Q: The target is the uncharacterized protein YkvR from Bacillus subtilis: MKTLRLNNVTLEMAAYQEESEPKRKIAFTLNVTSETYHDIAVLLYEKTFNVEVPERDLAFRGEMTNYSTSLTNLYEPGAVSEFYIEITEIDKNADS

The starting antibody Fv, numbered sequentially along each chain, is: VH: QITLKESGPTLVKPTQTLTLTCTFSGFPESNVNLQDSWIRQPPGKALEWLASINNNDNKKYNPSLKSRLTVTKDTSKNQVVLTMTNMDPVDTATYYCARKELMQLAYWGQGTLVTVSS VL: DIQMTQSPSSLSTSVGDRVTITCRASQDIEKDVAWYQQKPGKAPKLLIYDSSKLASGVASRFSGSGSGTDFTFTISSLQPEDVATYFCQQRLILKPTFGQGTKLEIK

Backbone model:
Amino acid sequence: MKTLRLNNVTLEMAAYQEESEPKRKIAFTLNVTSETYHDIAVLLYEKTFNVEVPERDLAFRGEMTNYSTSLTNLYEPGAVSEFYIEITEIDKNADS
Amino acid sequence: QITLKESGPTLVKPTQTLTLTCTFSGFPESNVNLQDSWIRQPPGKALEWLASINNNDNKKYNPSLKSRLTVTKDTSKNQVVLTMTNMDPVDTATYYCARKELMQLAYWGQGTLVTVSS
Amino acid sequence: DIQMTQSPSSLSTSVGDRVTITCRASQDIEKDVAWYQQKPGKAPKLLIYDSSKLASGVASRFSGSGSGTDFTFTISSLQPEDVATYFCQQRLILKPTFGQGTKLEIK
Repeated sequence: MKTLRLNNVTLEMAAYQEESEPKRKIAFTLNVTSETYHDIAVLLYEKTFNVEVPERDLAFRGEMTNYSTSLTNLYEPGAVSEFYIEITEIDKNADS
Repeated sequence: QITLKESGPTLVKPTQTLTLTCTFSGFPESNVNLQDSWIRQPPGKALEWLASINNNDNKKYNPSLKSRLTVTKDTSKNQVVLTMTNMDPVDTATYYCARKELMQLAYWGQGTLVTVSS
Repeated sequence: DIQMTQSPSSLSTSVGDRVTITCRASQDIEKDVAWYQQKPGKAPKLLIYDSSKLASGVASRFSGSGSGTDFTFTISSLQPEDVATYFCQQRLILKPTFGQGTKLEIK
């Protein structure tokens, strides 16, 4: 399990994949409970992120380019939903 | 019972376009992250990933083949369709569809052998 | 791209024997490897993920280990039903890449 930082919020990723070409991208899952759902949902409403994956020496500015959730009923105590997220590096243009 | 089934022609002539359909059964109706993939295996060779599509219509293609591939999804029919243009005898392989749920588990179809010859 | 090199390419051994198959990644993939079993004429079946975790319903005689670039798949006591080809797959990079396979036969 790898550690993710999004805008200085630390998260534990349940699954992780990356891509370096054509742009940096991470794809990952988070285990979300009824207790953590609100804070994670608020965080993901940020349009762009400072992304860090320390275990991969990865850091970049990115935007969420894909998002989905499992069909777990979070009203049940102890229920866990898996959130799938892709964050893709934002191209930095030289002043052109 | 969870099943994936590939369907389409088993014999294709060189230069023709191959269209394969994968039909999914036994999965819950869902808006979870489902990534469906097409993977082929030439006789006696390693599996080769071709294309993937998720339930948000995000598509990915093997770069070496991307000009020849199109993947589409019809969630109302629980189907994923692969189109591969300009078939050649080297494309003879068993073609599989497979499904990942939120990057964890994979389900595979039985595969369909597609032969490309005159 | 991450290349997966698997050895041996084939193996013939007896029921009850311990079987070891190895896979080497062309770069560090931490523990992001899966192992599959493919019986003749059948689809691949996931046995091991995250290097050492058993997939649901998989017999405990199957195991995996390793981290970084070198990974090992083991059958502790070979059974007749284990005749199959086995492959590794890296799962760190989005584009999946597979080992060429190891054909396992019973003598």

A: All structures here are modeled, so every binding effect is a prediction, not a measurement.

Q: What's the predicted effect of VL Leu92 to Asn with Leu94 to Glu? Both CDR-L3 leucines hydrogen-bond backbone to backbone with target Glu18, and between them they cover target Tyr16 through Glu19, Lys25 and Arg56.

A: Strongly negative, so the starting design remains the template. No reliable pose emerges. Polar replacements probably sacrifice packing along this strand, though neither can be blamed alone.

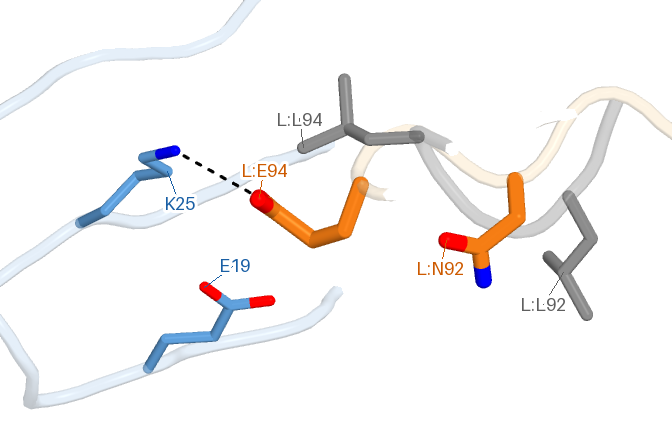
VL Leu92 to Asn and Leu94 to Glu, old side chains gray and new orange, with target Glu19 and Lys25 in blue. The close-ups each come from a single predicted structure, whose polar contacts are dashed; some don't hold up in repeat predictions, and the text doesn't count them.

Q: VH Asn33 in CDR-H1 hydrogen-bonds through its backbone to target Ser68, and VH Asn54 in CDR-H2 bonds to target Asn66. Does Asn33 to Gly with Asn54 to Tyr hurt binding?

A: No, it's predicted to help, and this mutant becomes the template. Gly33 has no stable contact, but Tyr54 lies against target Asn66 and Tyr84 and hydrogen-bonds to Tyr84 and Glu86. Its ring and longer reach may explain the gain, though glycine could contribute.

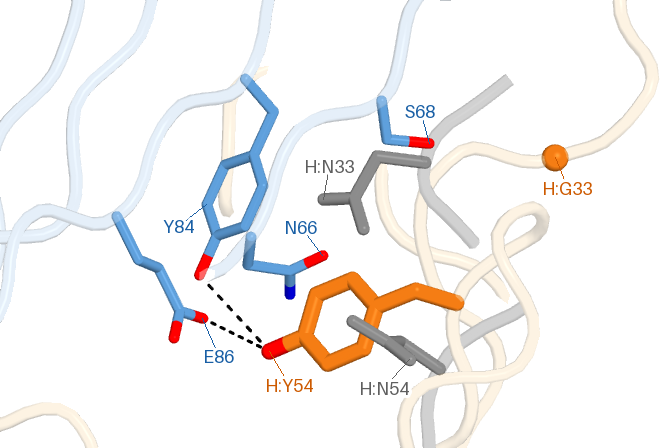
VH Asn33 to Gly and Asn54 to Tyr, with target Asn66, Ser68, Tyr84 and Glu86.

Q: VH Leu102 in CDR-H3 grazes target Ala15 and Glu82, while VL Leu94 rests on target Gln17, Glu19 and Ala27. Would Leu102 to Pro with Leu94 to Tyr improve the template?

A: No, it's a large predicted setback, without a dependable pose. Proline may distort its loop, or tyrosine may be too bulky.

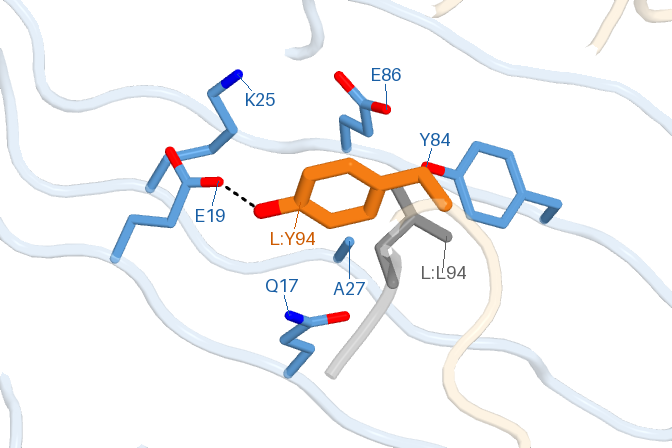
VL Leu94 to Tyr, with target Gln17, Glu19, Lys25 and Ala27.

Q: VH Asn56 and Asn58 hydrogen-bond to target Asn66 and the neighboring backbone. Which way would Asn56 to Ala with Asn58 to His move binding?

A: Predicted binding stays put, as does the template. Ala56's backbone bonds to target Ser68, and His58 keeps contact with target Thr65 and Asn66, perhaps offsetting the lost bonds.

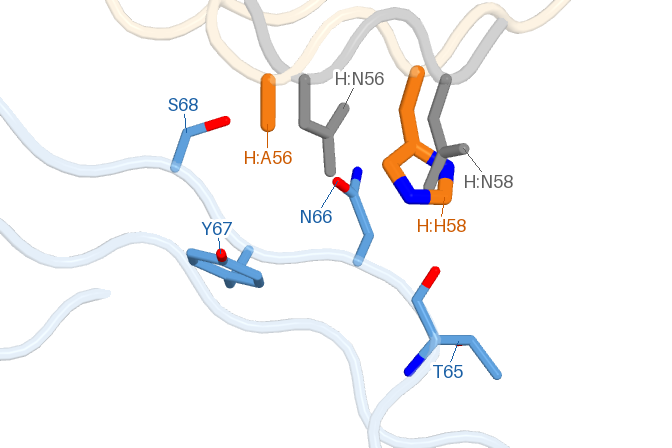
VH Asn56 to Ala and Asn58 to His, with target Thr65 through Ser68.

Q: What's the effect of VH Leu102 to Arg with VL Leu94 to Arg? The former leucine skims target Glu82; the latter holds the target's Glu18 backbone.

A: Probably negative in the prediction, so neither is kept. Arg102 bonds to target Ala14's backbone. Arg94 pairs with target Glu19 but sits near the positive Lys25, and CDR-L1's salt bridges to target Lys2 and Arg56 disappear, suggesting an unfavorable shift in pose.

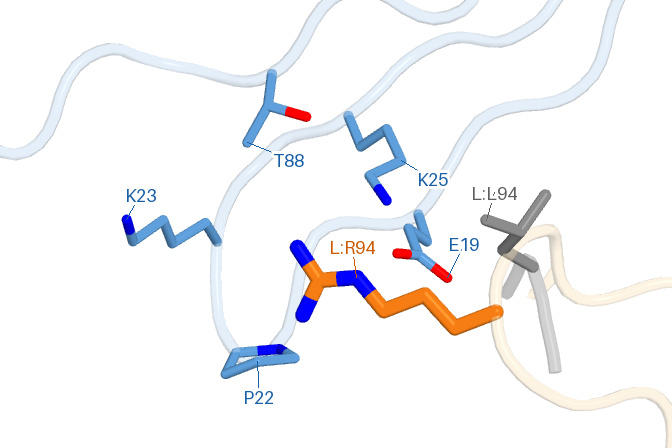
VL Leu94 to Arg, with target Glu19, Pro22 and Lys25.

Q: VH Val32 has no stable contact, and VH Leu102 only glancing ones. Does Val32 to Leu with Leu102 to Arg hurt?

A: No, it helps predicted binding slightly, giving a new template. Leu32 reaches target Leu71, a plausible hydrophobic gain, while Arg102 just brushes target Glu82. This points to VL Arg94 as the previous mutant's likelier problem.

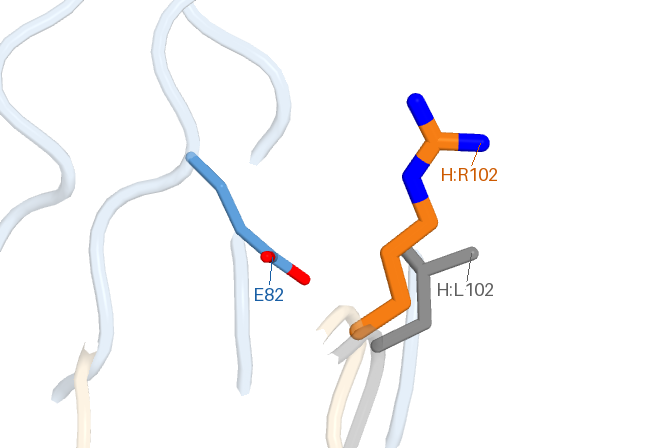
VH Leu102 to Arg, with target Glu82.

Q: VH Met103 lies across target Ala15, Gln17, Phe28, Thr29 and Tyr84, and VL Glu30 forms salt bridges with target Lys2 and Arg56. Would Met103 to Phe with Glu30 to Asp be an improvement?

A: No, it's predicted to be a lateral change and isn't kept. Phe103 shifts toward target Ala14 and Glu82, and the shorter Asp30 bridges only to target Lys2. New packing may balance the losses.

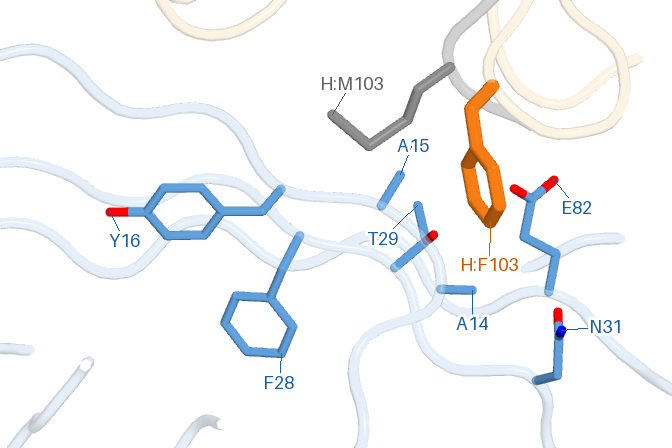
VH Met103 to Phe, with target Ala14, Ala15, Thr29 and Glu82.

Q: Where would VH Asn56 to Trp with Met103 to Tyr move binding? Asn56 bonds to target Asn66 and Tyr67, and Met103 covers that same patch around target Ala15.

A: Downward in the prediction, so the template stands. Trp56 merely grazes target Tyr67. Tyr103 bonds to target Asn31 but leaves Gln17, Phe28 and Tyr84. The large rings may fit less well.

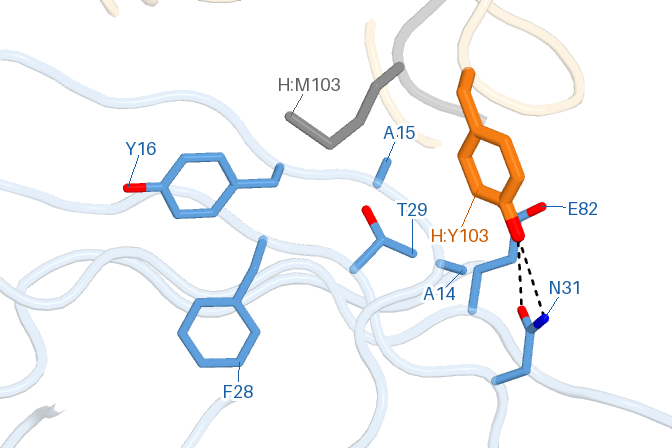
VH Met103 to Tyr, with target Ala15, Thr29, Asn31 and Glu82.

Q: VH Leu34 contacts target Ser68 through Ser70 and Glu82, and VL Glu30 pairs with target Lys2 and Arg56. What's the effect of Leu34 to Met with Glu30 to Asp?

A: Neutral, as modeled, so neither carries forward. Met34 touches target Thr69, Ser70 and Tyr84, apparently a fair substitute for leucine, while Asp30 again misses target Arg56.

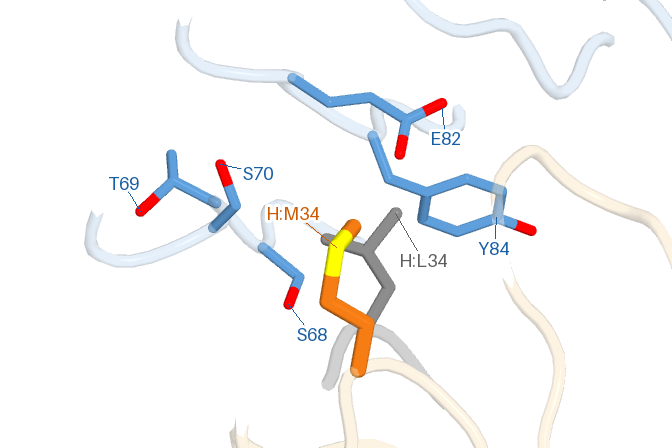
VH Leu34 to Met, with target Thr69, Ser70 and Tyr84.

Q: VL Asp32 forms a salt bridge with target Lys2, while VL Lys53 in CDR-L2 has no lasting contact. Does Asp32 to Glu with Lys53 to Thr hurt?

A: No, it's predicted to help slightly, and both mutations join the template. Glu32 keeps the bridge and Thr53 finds no partner, so the contacts don't explain the gain.

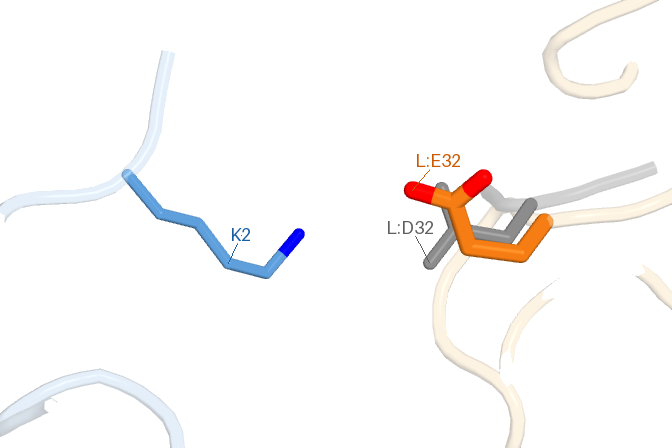
VL Asp32 to Glu, with target Lys2.

Q: VH Asn31 brushes target Leu71, and VL Leu92 nestles against target Tyr16, Glu18 and Arg56. Would Asn31 to Phe with Leu92 to Ala improve the template?

A: No, a large setback is predicted. Phe31 still only brushes target Leu71, while Ala92 loses the packing and the backbone bond to target Glu18. Shrinking the leucine is the likelier cause.

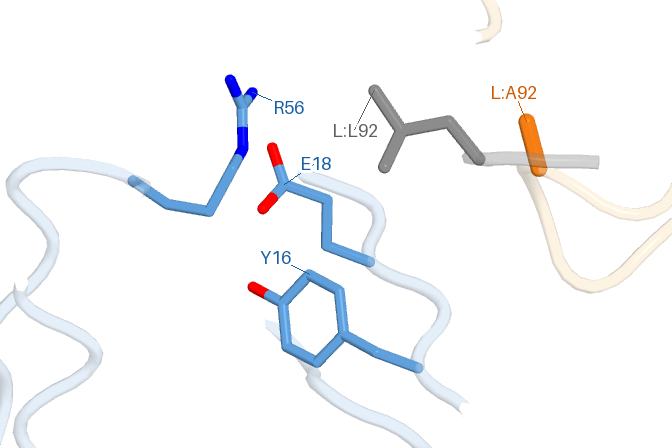
VL Leu92 to Ala, with target Tyr16, Glu18 and Arg56.

Q: On this template, VH Met103 also contacts target Tyr16 and Ala27, and VL Glu30 both pairs with and leans on target Arg56. Which way does Met103 to Phe with Glu30 to Asp move binding now?

A: Downward, as computed, so it's dropped. Phe103 again shifts toward target Ala14, and Asp30 loses target Arg56. This previously neutral pair may now have more packing to lose.

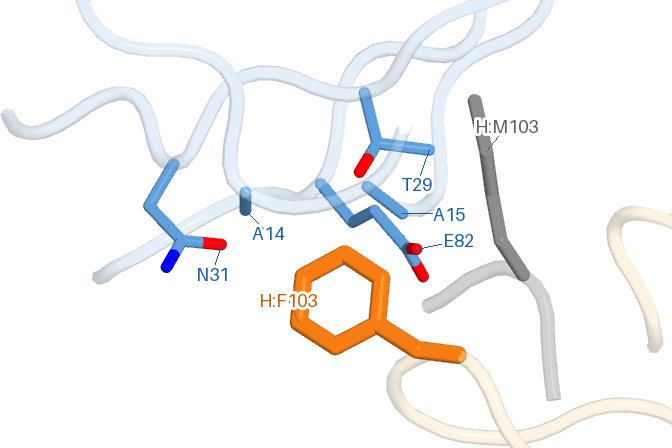
VH Met103 to Phe, with target Ala14, Ala15, Thr29 and Glu82.

Q: VH Tyr54 engages target Tyr84 and Glu86, and VH Asn56 bonds to target Asn66. What's the effect of Tyr54 to Thr with Asn56 to His?

A: Negative in the prediction; the template stays. Thr54 bonds to target Asn66 and His56 to target Tyr67's backbone. Threonine seems too short to replace tyrosine, and VH Lys60 also loses its salt bridge to target Glu86.

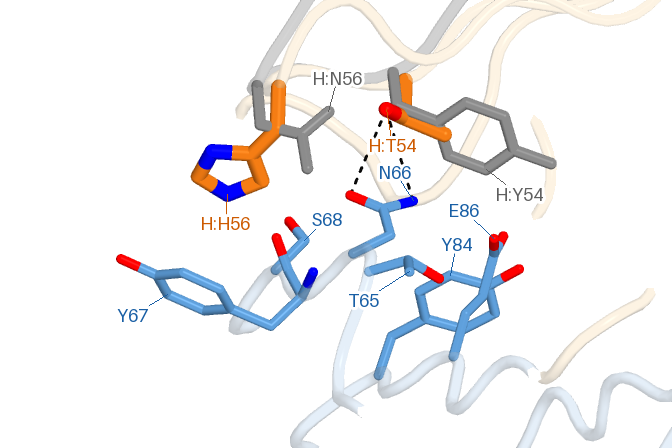
VH Tyr54 to Thr and Asn56 to His, with target Asn66, Tyr67, Tyr84 and Glu86.

Q: VL Lys31 lacks a stable contact, and VL Ile93 rests on target Glu18. Does Lys31 to Asp with Ile93 to Val hurt?

A: No, predicted binding is essentially unchanged, and neither is kept. Asp31 grazes target Lys2 and Val93 skims target Gln17 and Glu18, suggesting some tolerance at both positions.

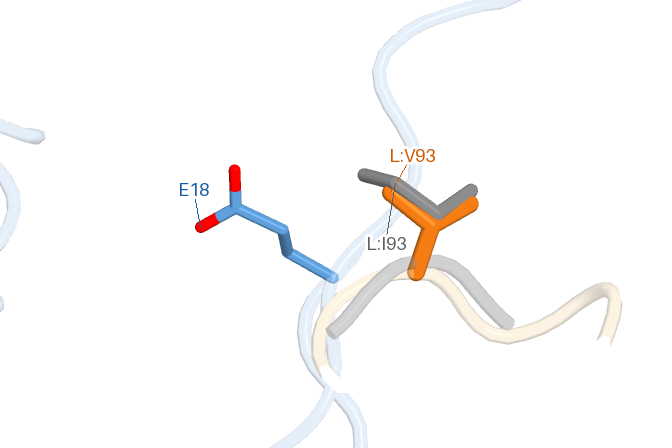
VL Ile93 to Val, with target Glu18.

Q: VH Arg102 lightly touches target Ala15 and Glu82, beside VH Met103's broad patch. Would Arg102 to Lys with Met103 to Phe improve the template?

A: No, it's a lateral move in the prediction and isn't adopted. Lys102 stays peripheral. Here Phe103 retains target Ala15 through Gln17 and Tyr84, which may be why it's tolerated.

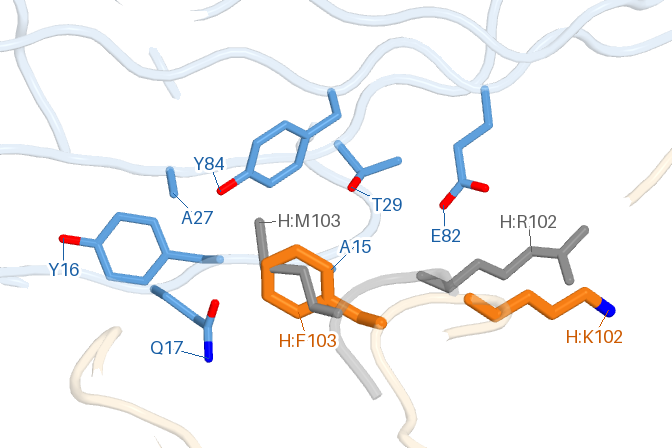
VH Arg102 to Lys and Met103 to Phe, with target Ala15, Gln17, Glu82 and Tyr84.

Q: Which design is best overall?

A: The one with VH Val32 to Leu, Asn33 to Gly, Asn54 to Tyr and Leu102 to Arg, plus VL Asp32 to Glu and Lys53 to Thr. It's predicted to bind far better than the start, with moderate confidence in its interface: VH: QITLKESGPTLVKPTQTLTLTCTFSGFPESNLGLQDSWIRQPPGKALEWLASIYNNDNKKYNPSLKSRLTVTKDTSKNQVVLTMTNMDPVDTATYYCARKERMQLAYWGQGTLVTVSS VL: DIQMTQSPSSLSTSVGDRVTITCRASQDIEKEVAWYQQKPGKAPKLLIYDSSTLASGVASRFSGSGSGTDFTFTISSLQPEDVATYFCQQRLILKPTFGQGTKLEIK

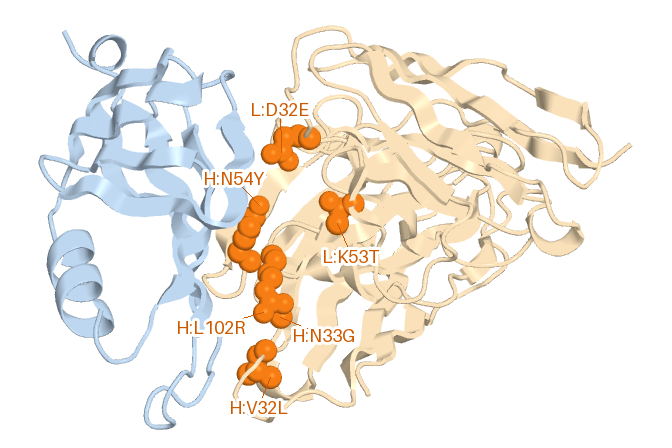
The final complex, target pale blue and binder pale orange, with mutated side chains as orange spheres.

Q: What does this target want from a binder?

A: The predictions favor leucines at VL 92 and 94, combining packing with backbone bonds to target Glu18, and a flexible methionine at VH 103 across the target's strands. They favor tyrosine at VH 54 for target Tyr84 and Glu86, a hydrophobic side chain at VH 34 near target Thr69, and glutamates at VL 30 and 32 facing the target's basic Lys2 and Arg56.

They argue against small, polar, charged or bulky replacements for those VL leucines, and against shortening VH Tyr54. Mutants with rings at VH 103 at best break even. Because the mutations come in pairs, each single-position preference remains an inference.